A binder for the putative BTB/POZ domain protein of Trichinella nativa faces a chemically mixed site. Helices, strands and loops bring oily side chains close to polar groups, so a partner has to cover the former without stripping the latter of hydrogen bonds.

Target sequence: MADSQDDLSTSAEECSPVNQNCILMRTAQRLEEFYRKGLMCDVCLITGHKRIQAHRVVLAAASDYFHALFTTNMKESLSDEVHIGSIDPDILEAIITYCYSGVIEVNEMNVENLFQGASMLQVPSVVDRCSELLIEKLHPSNCIGIRSFADRNGCDVLMDAAEKFVYVSK

Starting binder, 75 residues: QSYLEQMRKWILNLLKRGSYKLALENIEAVYHNLSEKIKKEAKDALEKARKAKSPEEFTKYAKEFAKVLEKNENQ

Predicted complex (target, then binder):
Amino acid sequence: MADSQDDLSTSAEECSPVNQNCILMRTAQRLEEFYRKGLMCDVCLITGHKRIQAHRVVLAAASDYFHALFTTNMKESLSDEVHIGSIDPDILEAIITYCYSGVIEVNEMNVENLFQGASMLQVPSVVDRCSELLIEKLHPSNCIGIRSFADRNGCDVLMDAAEKFVYVSK
Amino acid sequence: QSYLEQMRKWILNLLKRGSYKLALENIEAVYHNLSEKIKKEAKDALEKARKAKSPEEFTKYAKEFAKVLEKNENQ
Repeated sequence: MADSQDDLSTSAEECSPVNQNCILMRTAQRLEEFYRKGLMCDVCLITGHKRIQAHRVVLAAASDYFHALFTTNMKESLSDEVHIGSIDPDILEAIITYCYSGVIEVNEMNVENLFQGASMLQVPSVVDRCSELLIEKLHPSNCIGIRSFADRNGCDVLMDAAEKFVYVSK
Repeated sequence: QSYLEQMRKWILNLLKRGSYKLALENIEAVYHNLSEKIKKEAKDALEKARKAKSPEEFTKYAKEFAKVLEKNENQ
């Protein structure tokens, strides 16, 4: 049995007649539940050894990559399997989970892989979170490396920040 | 804006950066997602890219694959 404590920021998110966003929050909560339980999924994402069951409408809403893939008049838009290339399976799972939950862990260990995966999948909120961490972590000992990373990935915001940091630090 | 246009640009960007292993992985994934008609058009380029023995040879055939995507990206 779950020991539920429901007094946090409750309750603001509960469906009630007076909360005009109640139906949206309930819908989001149910879609995440369906994802975690594998219910009503209509697509399987395949990357390396991992298979991730998901919902086309959620992915298309959160990602311009999936939006284009699933709304293009191509035969593959009807396939229930979609192959995703060159994203670490754990990184892909994190990004897909983020599409449902809005929560993703970004840290020094995963930031570069996550940046590249979110860039490919065109999930700009995650790309921005990764850029913000790299900017926050700029230091004389790493700024050349971060500038090189920004150059390789074509990220102007990060490149600009890294170059300004290098200039100021001499 | 189409899927094929996005993947073509992504593959070309990987080639520009010298990320050949990643480029092949993306080419393979795109191929699996293609309609049967487009797969037939792209198969020769894919097979040659798989067998390439140098970065230059790989780039040639990866660009041929990208041209198939470009030809079909507005369909």

Every structure and binding effect described here is computed, and none is measured. Each mutant of the binder is compared with the reference, the best design up to that point. The first reference is the starting binder, which has no reliably modelled position on the target, so no contacts can be assigned to it.

## Mutant 1: Gln1→Arg

Gln1 sits in the loop at the binder's N terminus, with no assignable partner. If Gln1→Arg is introduced, the predicted verdict for binding is essentially no change. The added positive charge leaves the placement uncertain, and the reference stands.

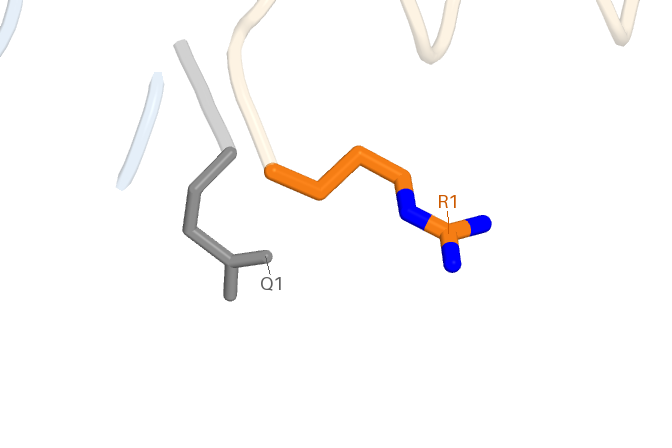
Gln1→Arg, with no target residue near enough to draw; close-ups show the old side chain in gray, the new in orange and target residues in blue. Here and below, any dashes link polar atoms that lie close in one sampled model; some don't hold up in repeat predictions, and the text doesn't count them.

## Mutant 2: Ala29→Val

Ala29, in the binder's second helix, has no established contacts. Think of Ala29→Val as a predicted downgrade to binding. The mutant also lacks a dependable pose. Valine is bulkier and less suited to helices than alanine, and either property could contribute.

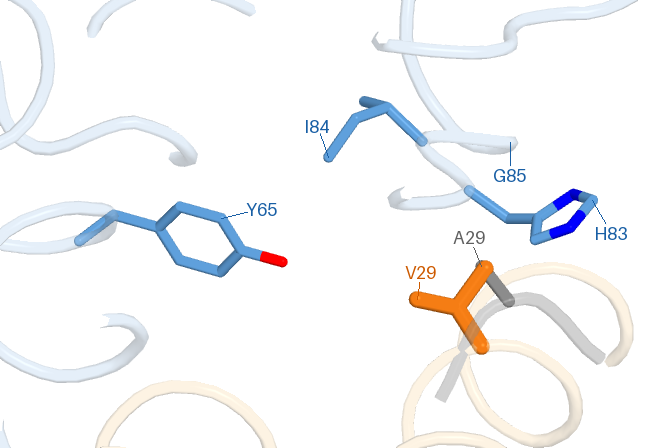
Ala29→Val with target Tyr65, His83, Ile84 and Gly85.

## Mutant 3: Asn26→Ala

Asn26 lies about a turn earlier in that helix, likewise without known partners. Asn26→Ala, applied to this binder, yields a looser predicted binder. Alanine gives up side-chain hydrogen bonding, but with neither design firmly placed, no particular lost bond can be blamed.

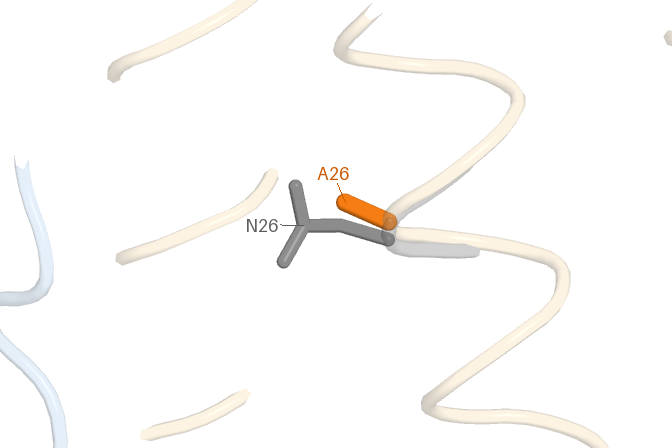
Asn26→Ala, with the old binder laid onto the new pose and no target residue near enough to draw.

## Mutant 4: Met7→Leu

Met7 belongs to the binder's first helix, and its contacts are undefined. With Met7→Leu, the computed verdict is impaired binding. Leucine keeps the hydrophobic character in a branched, less flexible shape, but the docking remains too uncertain to explain the loss.

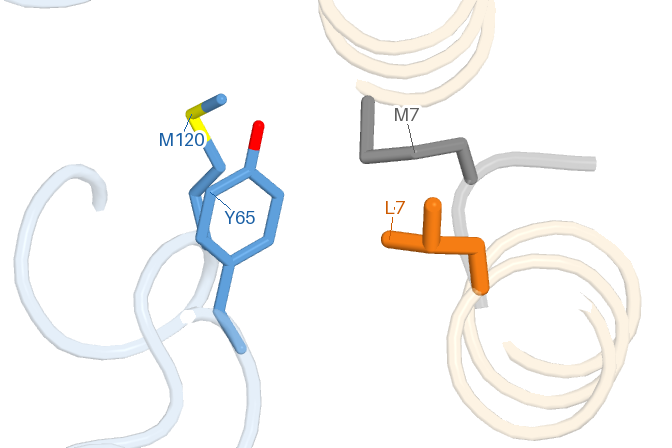
Met7→Leu with target Tyr65 and Met120.

## Mutant 5: Asn33→Phe

Asn33 closes the binder's second helix and has no identifiable partner. Asn33→Phe counts as a downgrade in predicted binding. A large aromatic ring replaces a small polar amide, and there is still no trustworthy complex from which to read a cause.

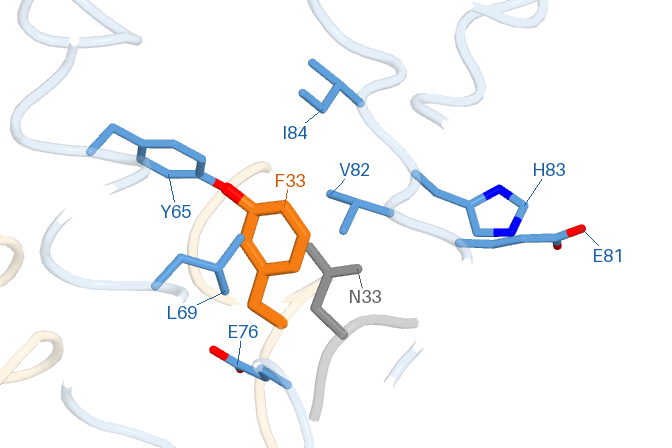
Asn33→Phe with target residues including Tyr65, Leu69, Val82, His83 and Ile84.

## Mutant 6: Ala29→Ile

Binder Ala29, still without assigned contacts, now gives way to a side chain one carbon larger than valine. Ala29→Ile yields a binder expected to hold the target more loosely. No clear pose emerges, though the agreement with valine suggests that branched bulk is unwelcome here.

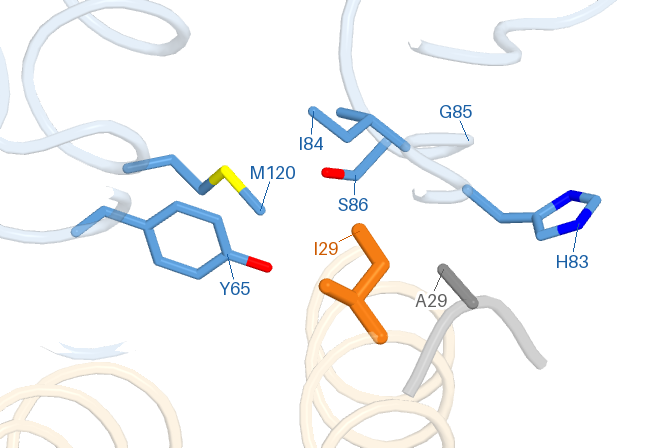
Ala29→Ile with target residues including His83, Ile84, Gly85 and Ser86.

## Mutant 7: Leu34→His

Leu34 lies in the loop after the binder's second helix, its partners unknown. If Leu34→His is introduced, predicted binding is impaired. Histidine is more polar than leucine, but the unresolved placement offers no explanation. The starting binder remains the reference.

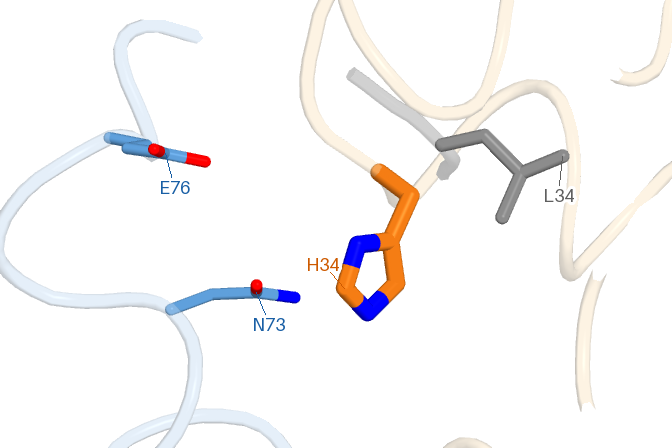
Leu34→His with target Asn73 and Glu76.

## Mutant 8: Asn26→Glu

Binder Asn26, with no assigned contacts, is exchanged for a longer, acidic residue. Think of Asn26→Glu as a large predicted upgrade to binding. The binder now takes a well-defined position, with Glu26 resting against target Gly85 and Ser86 and hydrogen bonding to Ser86. The carboxylate probably reaches this loop in a way that asparagine and alanine cannot. This mutant becomes the reference.

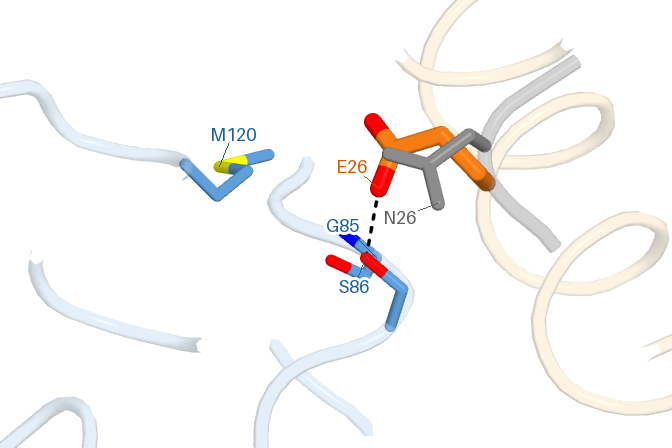
Asn26→Glu with target Gly85, Ser86 and Met120.

## Mutant 9: Tyr3→Gln

In the new reference, Tyr3 of the first helix lies against target Tyr65 and Leu69. Tyr3→Gln yields a far looser binder in the prediction, and the defined pose is lost. A flexible, polar amide is presumably a poor substitute for a broad ring covering aromatic and aliphatic neighbours.

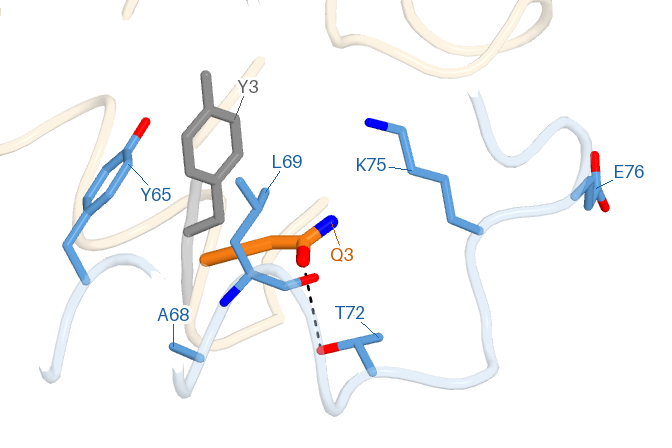
Tyr3→Gln with target residues including Tyr65, Ala68, Leu69 and Thr72.

## Mutant 10: Ala29→Asn

Binder Ala29 now nestles against His83 and Ile84 in a target strand. If Ala29→Asn is introduced, the computed verdict is severe impairment. The binder can no longer be placed reliably. A space that suits a methyl group may offer an amide neither room nor hydrogen-bonding partners.

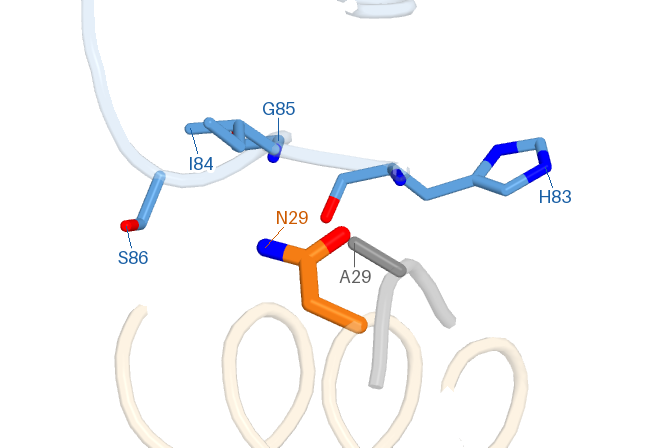
Ala29→Asn with target His83, Ile84, Gly85 and Ser86.

## Mutant 11: Leu14→Asp

Leu14, in the binder's first helix, only grazes target Ser86. Leu14→Asp amounts to a large downgrade in predicted binding, leaving no dependable pose. So marginal a contact hardly accounts for this. Aspartate, charged and poor at forming helices, may instead disturb the binder's own structure.

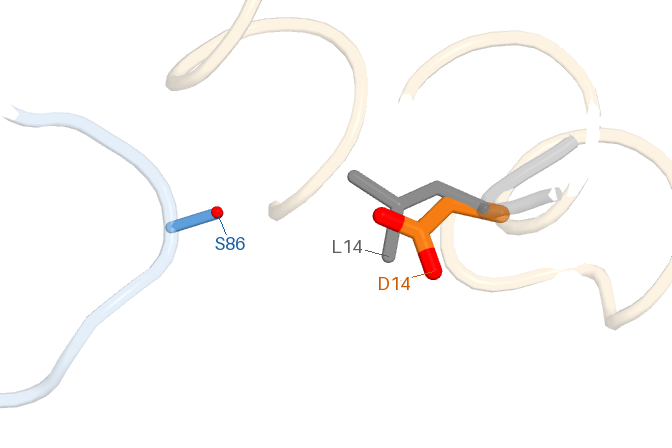
Leu14→Asp with target Ser86, the mutant laid onto the earlier design's pose.

## Mutant 12: Met7→Ala

Binder Met7 is in contact with target Tyr65 and Met120. Met7→Ala, applied to this binder, yields a tighter predicted binder. Ala7 makes no persistent contact with the target, so new packing at this position does not explain the gain. Removing bulk may let the helix settle better, which would fit the failure of leucine, albeit in the starting binder. The reference now carries Met7→Ala + Asn26→Glu.

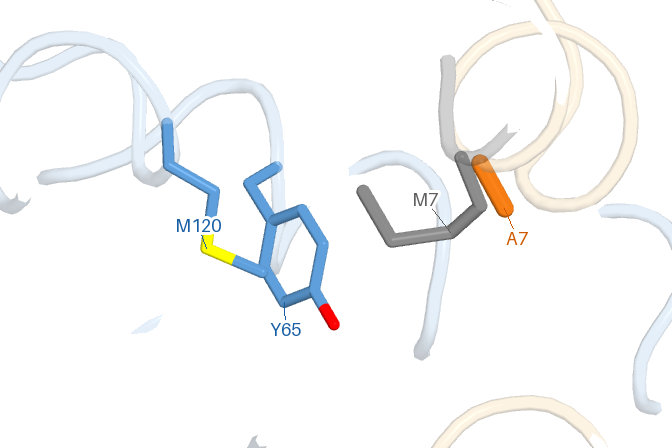
Met7→Ala with target Tyr65 and Met120.

## Mutant 13: Gln6→Val

Gln6, in the binder's first helix, hydrogen bonds to target Gln122. With Gln6→Val, the predicted verdict is a large improvement. Val6 trades that bond for packing against target Tyr65. Binder Tyr3 also gains contact with target Thr72, including a hydrogen bond from its own backbone, while binder Arg17 stops leaning on target Arg152.

These changes suggest that the helix has shifted. Covering a tyrosine ring may be worth more than a bond between two amides that water can readily satisfy. The reference becomes Gln6→Val + Met7→Ala + Asn26→Glu.

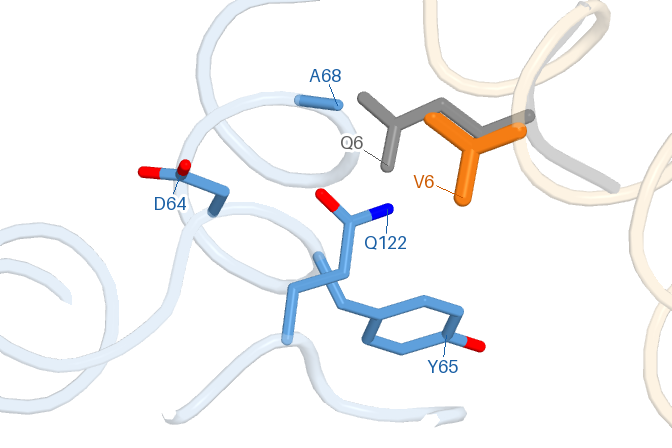
Gln6→Val with target Asp64, Tyr65, Ala68 and Gln122.

## Mutant 14: Ala29→Glu

Binder Ala29 still sits against target His83 and Ile84. Think of Ala29→Glu as a steep downgrade to computed binding. The pose becomes uncertain again. The side chain favored at position 26 would here probably be crowded against the strand, with its charge partly cut off from water.

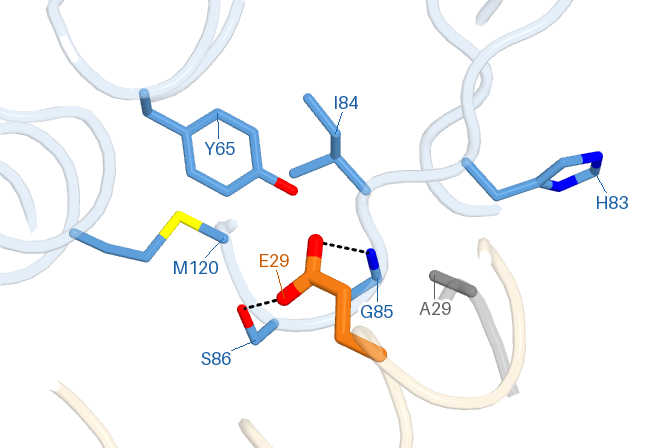
Ala29→Glu with target residues including His83, Ile84, Gly85 and Ser86.

## Mutant 15: Ala29→Gly

This mutation removes the binder methyl group that meets target His83 and Ile84. Ala29→Gly yields a looser predicted binder. Gly29 merely brushes His83, and binder Arg17 regains contact with target Arg152 without making up the loss. Glycine probably leaves a gap and makes the helix more flexible, so the reference keeps alanine.

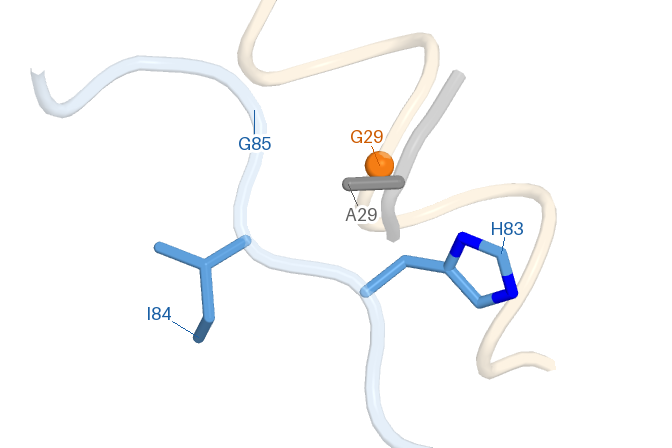
Ala29→Gly with target His83, Ile84 and Gly85.

## Mutant 16: Ala29→Ile

Isoleucine is tried again at binder position 29, now that alanine has defined partners in target His83 and Ile84. If Ala29→Ile is introduced here, binding is predicted to be greatly impaired, and no reliable pose survives. Since larger polar and nonpolar residues both fail, size is the likeliest common cause.

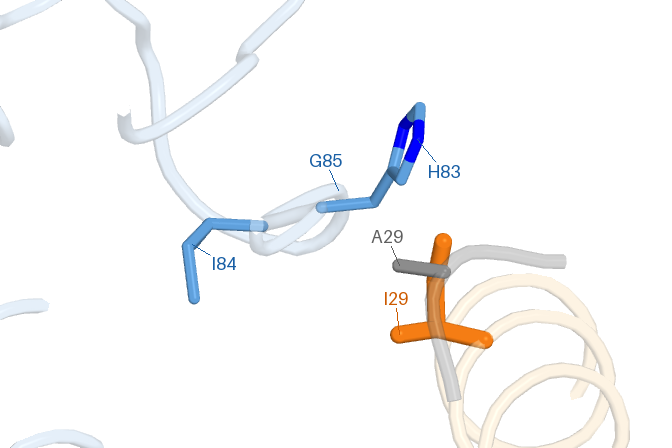
Ala29→Ile with target His83, Ile84 and Gly85.

## Mutant 17: Ser2→Met

Ser2, in the loop leading into the binder's first helix, lightly touches target Ala68 and Thr72. Ser2→Met is a downgrade to predicted binding. Met2 makes the same faint contacts, so they do not explain the result. Serine often caps the start of a helix, a role that methionine would fill poorly.

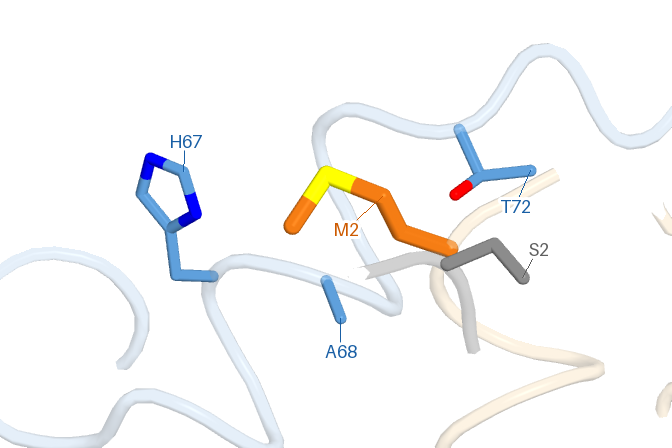
Ser2→Met with target His67, Ala68 and Thr72.

## Mutant 18: Tyr3→Gly

Binder Tyr3 lies against target Tyr65, Leu69 and Thr72, and its backbone hydrogen bonds to Thr72. Tyr3→Gly yields a binder predicted to be far looser. Gly3 keeps the backbone bond but loses the packing. Binder Val6 picks up target Ala68, and binder Glu25 touches target Gly85, whose backbone now hydrogen bonds to Glu26. These additions do not compensate. As with glutamine, the missing ring is the probable cause.

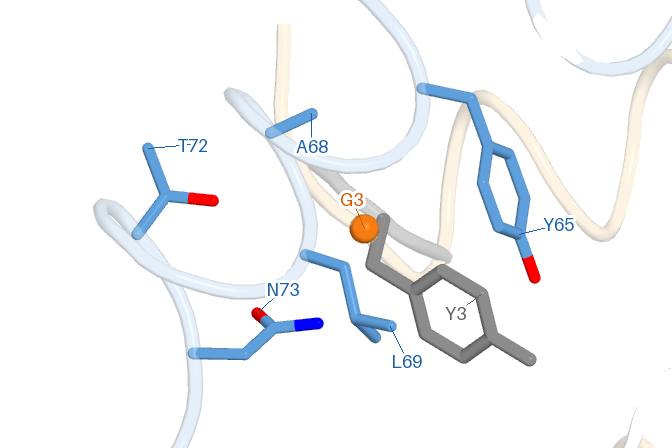
Tyr3→Gly with target Tyr65, Ala68, Leu69, Thr72 and Asn73.

## The final design

The best design is mutant 13, carrying Gln6→Val + Met7→Ala + Asn26→Glu. It is predicted to bind far better than the starting binder, with a confidently modelled interface.

Final sequence: QSYLEVARKWILNLLKRGSYKLALEEIEAVYHNLSEKIKKEAKDALEKARKAKSPEEFTKYAKEFAKVLEKNENQ

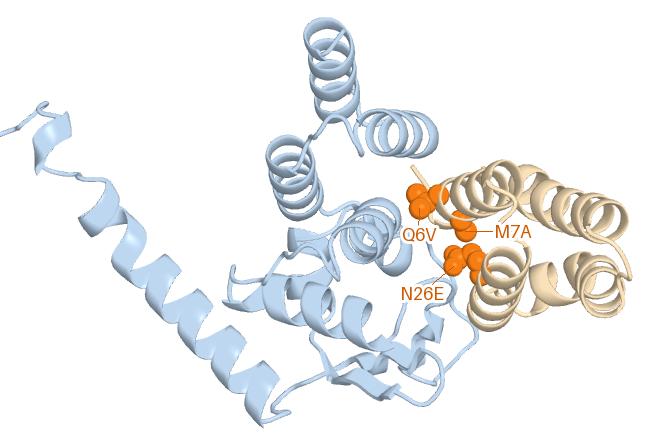
The whole final complex, with the target in pale blue, the binder in pale orange and side chains that differ from the start as orange spheres.

## What this target asks of a binder

On the binder's first helix, the predictions favor an aromatic ring at position 3 to cover target Tyr65, Leu69 and Thr72, a compact hydrophobe at 6 against Tyr65, and a small residue at 7. On the second helix they favor glutamate at 26, hydrogen bonding to target Ser86, and alanine at 29, beside target His83 and Ile84.

Other modelled contacts complete the interface, although no mutant tested them. Binder Trp10 hydrogen bonds to target Ser86 and lies against Ser119 and Met120. Binder Arg17 bonds to target Asn153, while binder Leu22 and His32 meet target Ser86 and His83, respectively. Binder Asn33 touches target His83 and bonds to its backbone, and binder Leu34 rests on target Met74. Replacements at 33 and 34 were unfavorable, but were tried only before the pose was defined.

The predictions argue against removing the ring at binder position 3, enlarging Ala29 or reducing it to glycine, and placing aspartate at 14 or methionine at 2. They favor a close fit over added bulk, with nonpolar side chains on the target's Tyr65 patch and hydrogen-bonding partners at its Ser86 loop.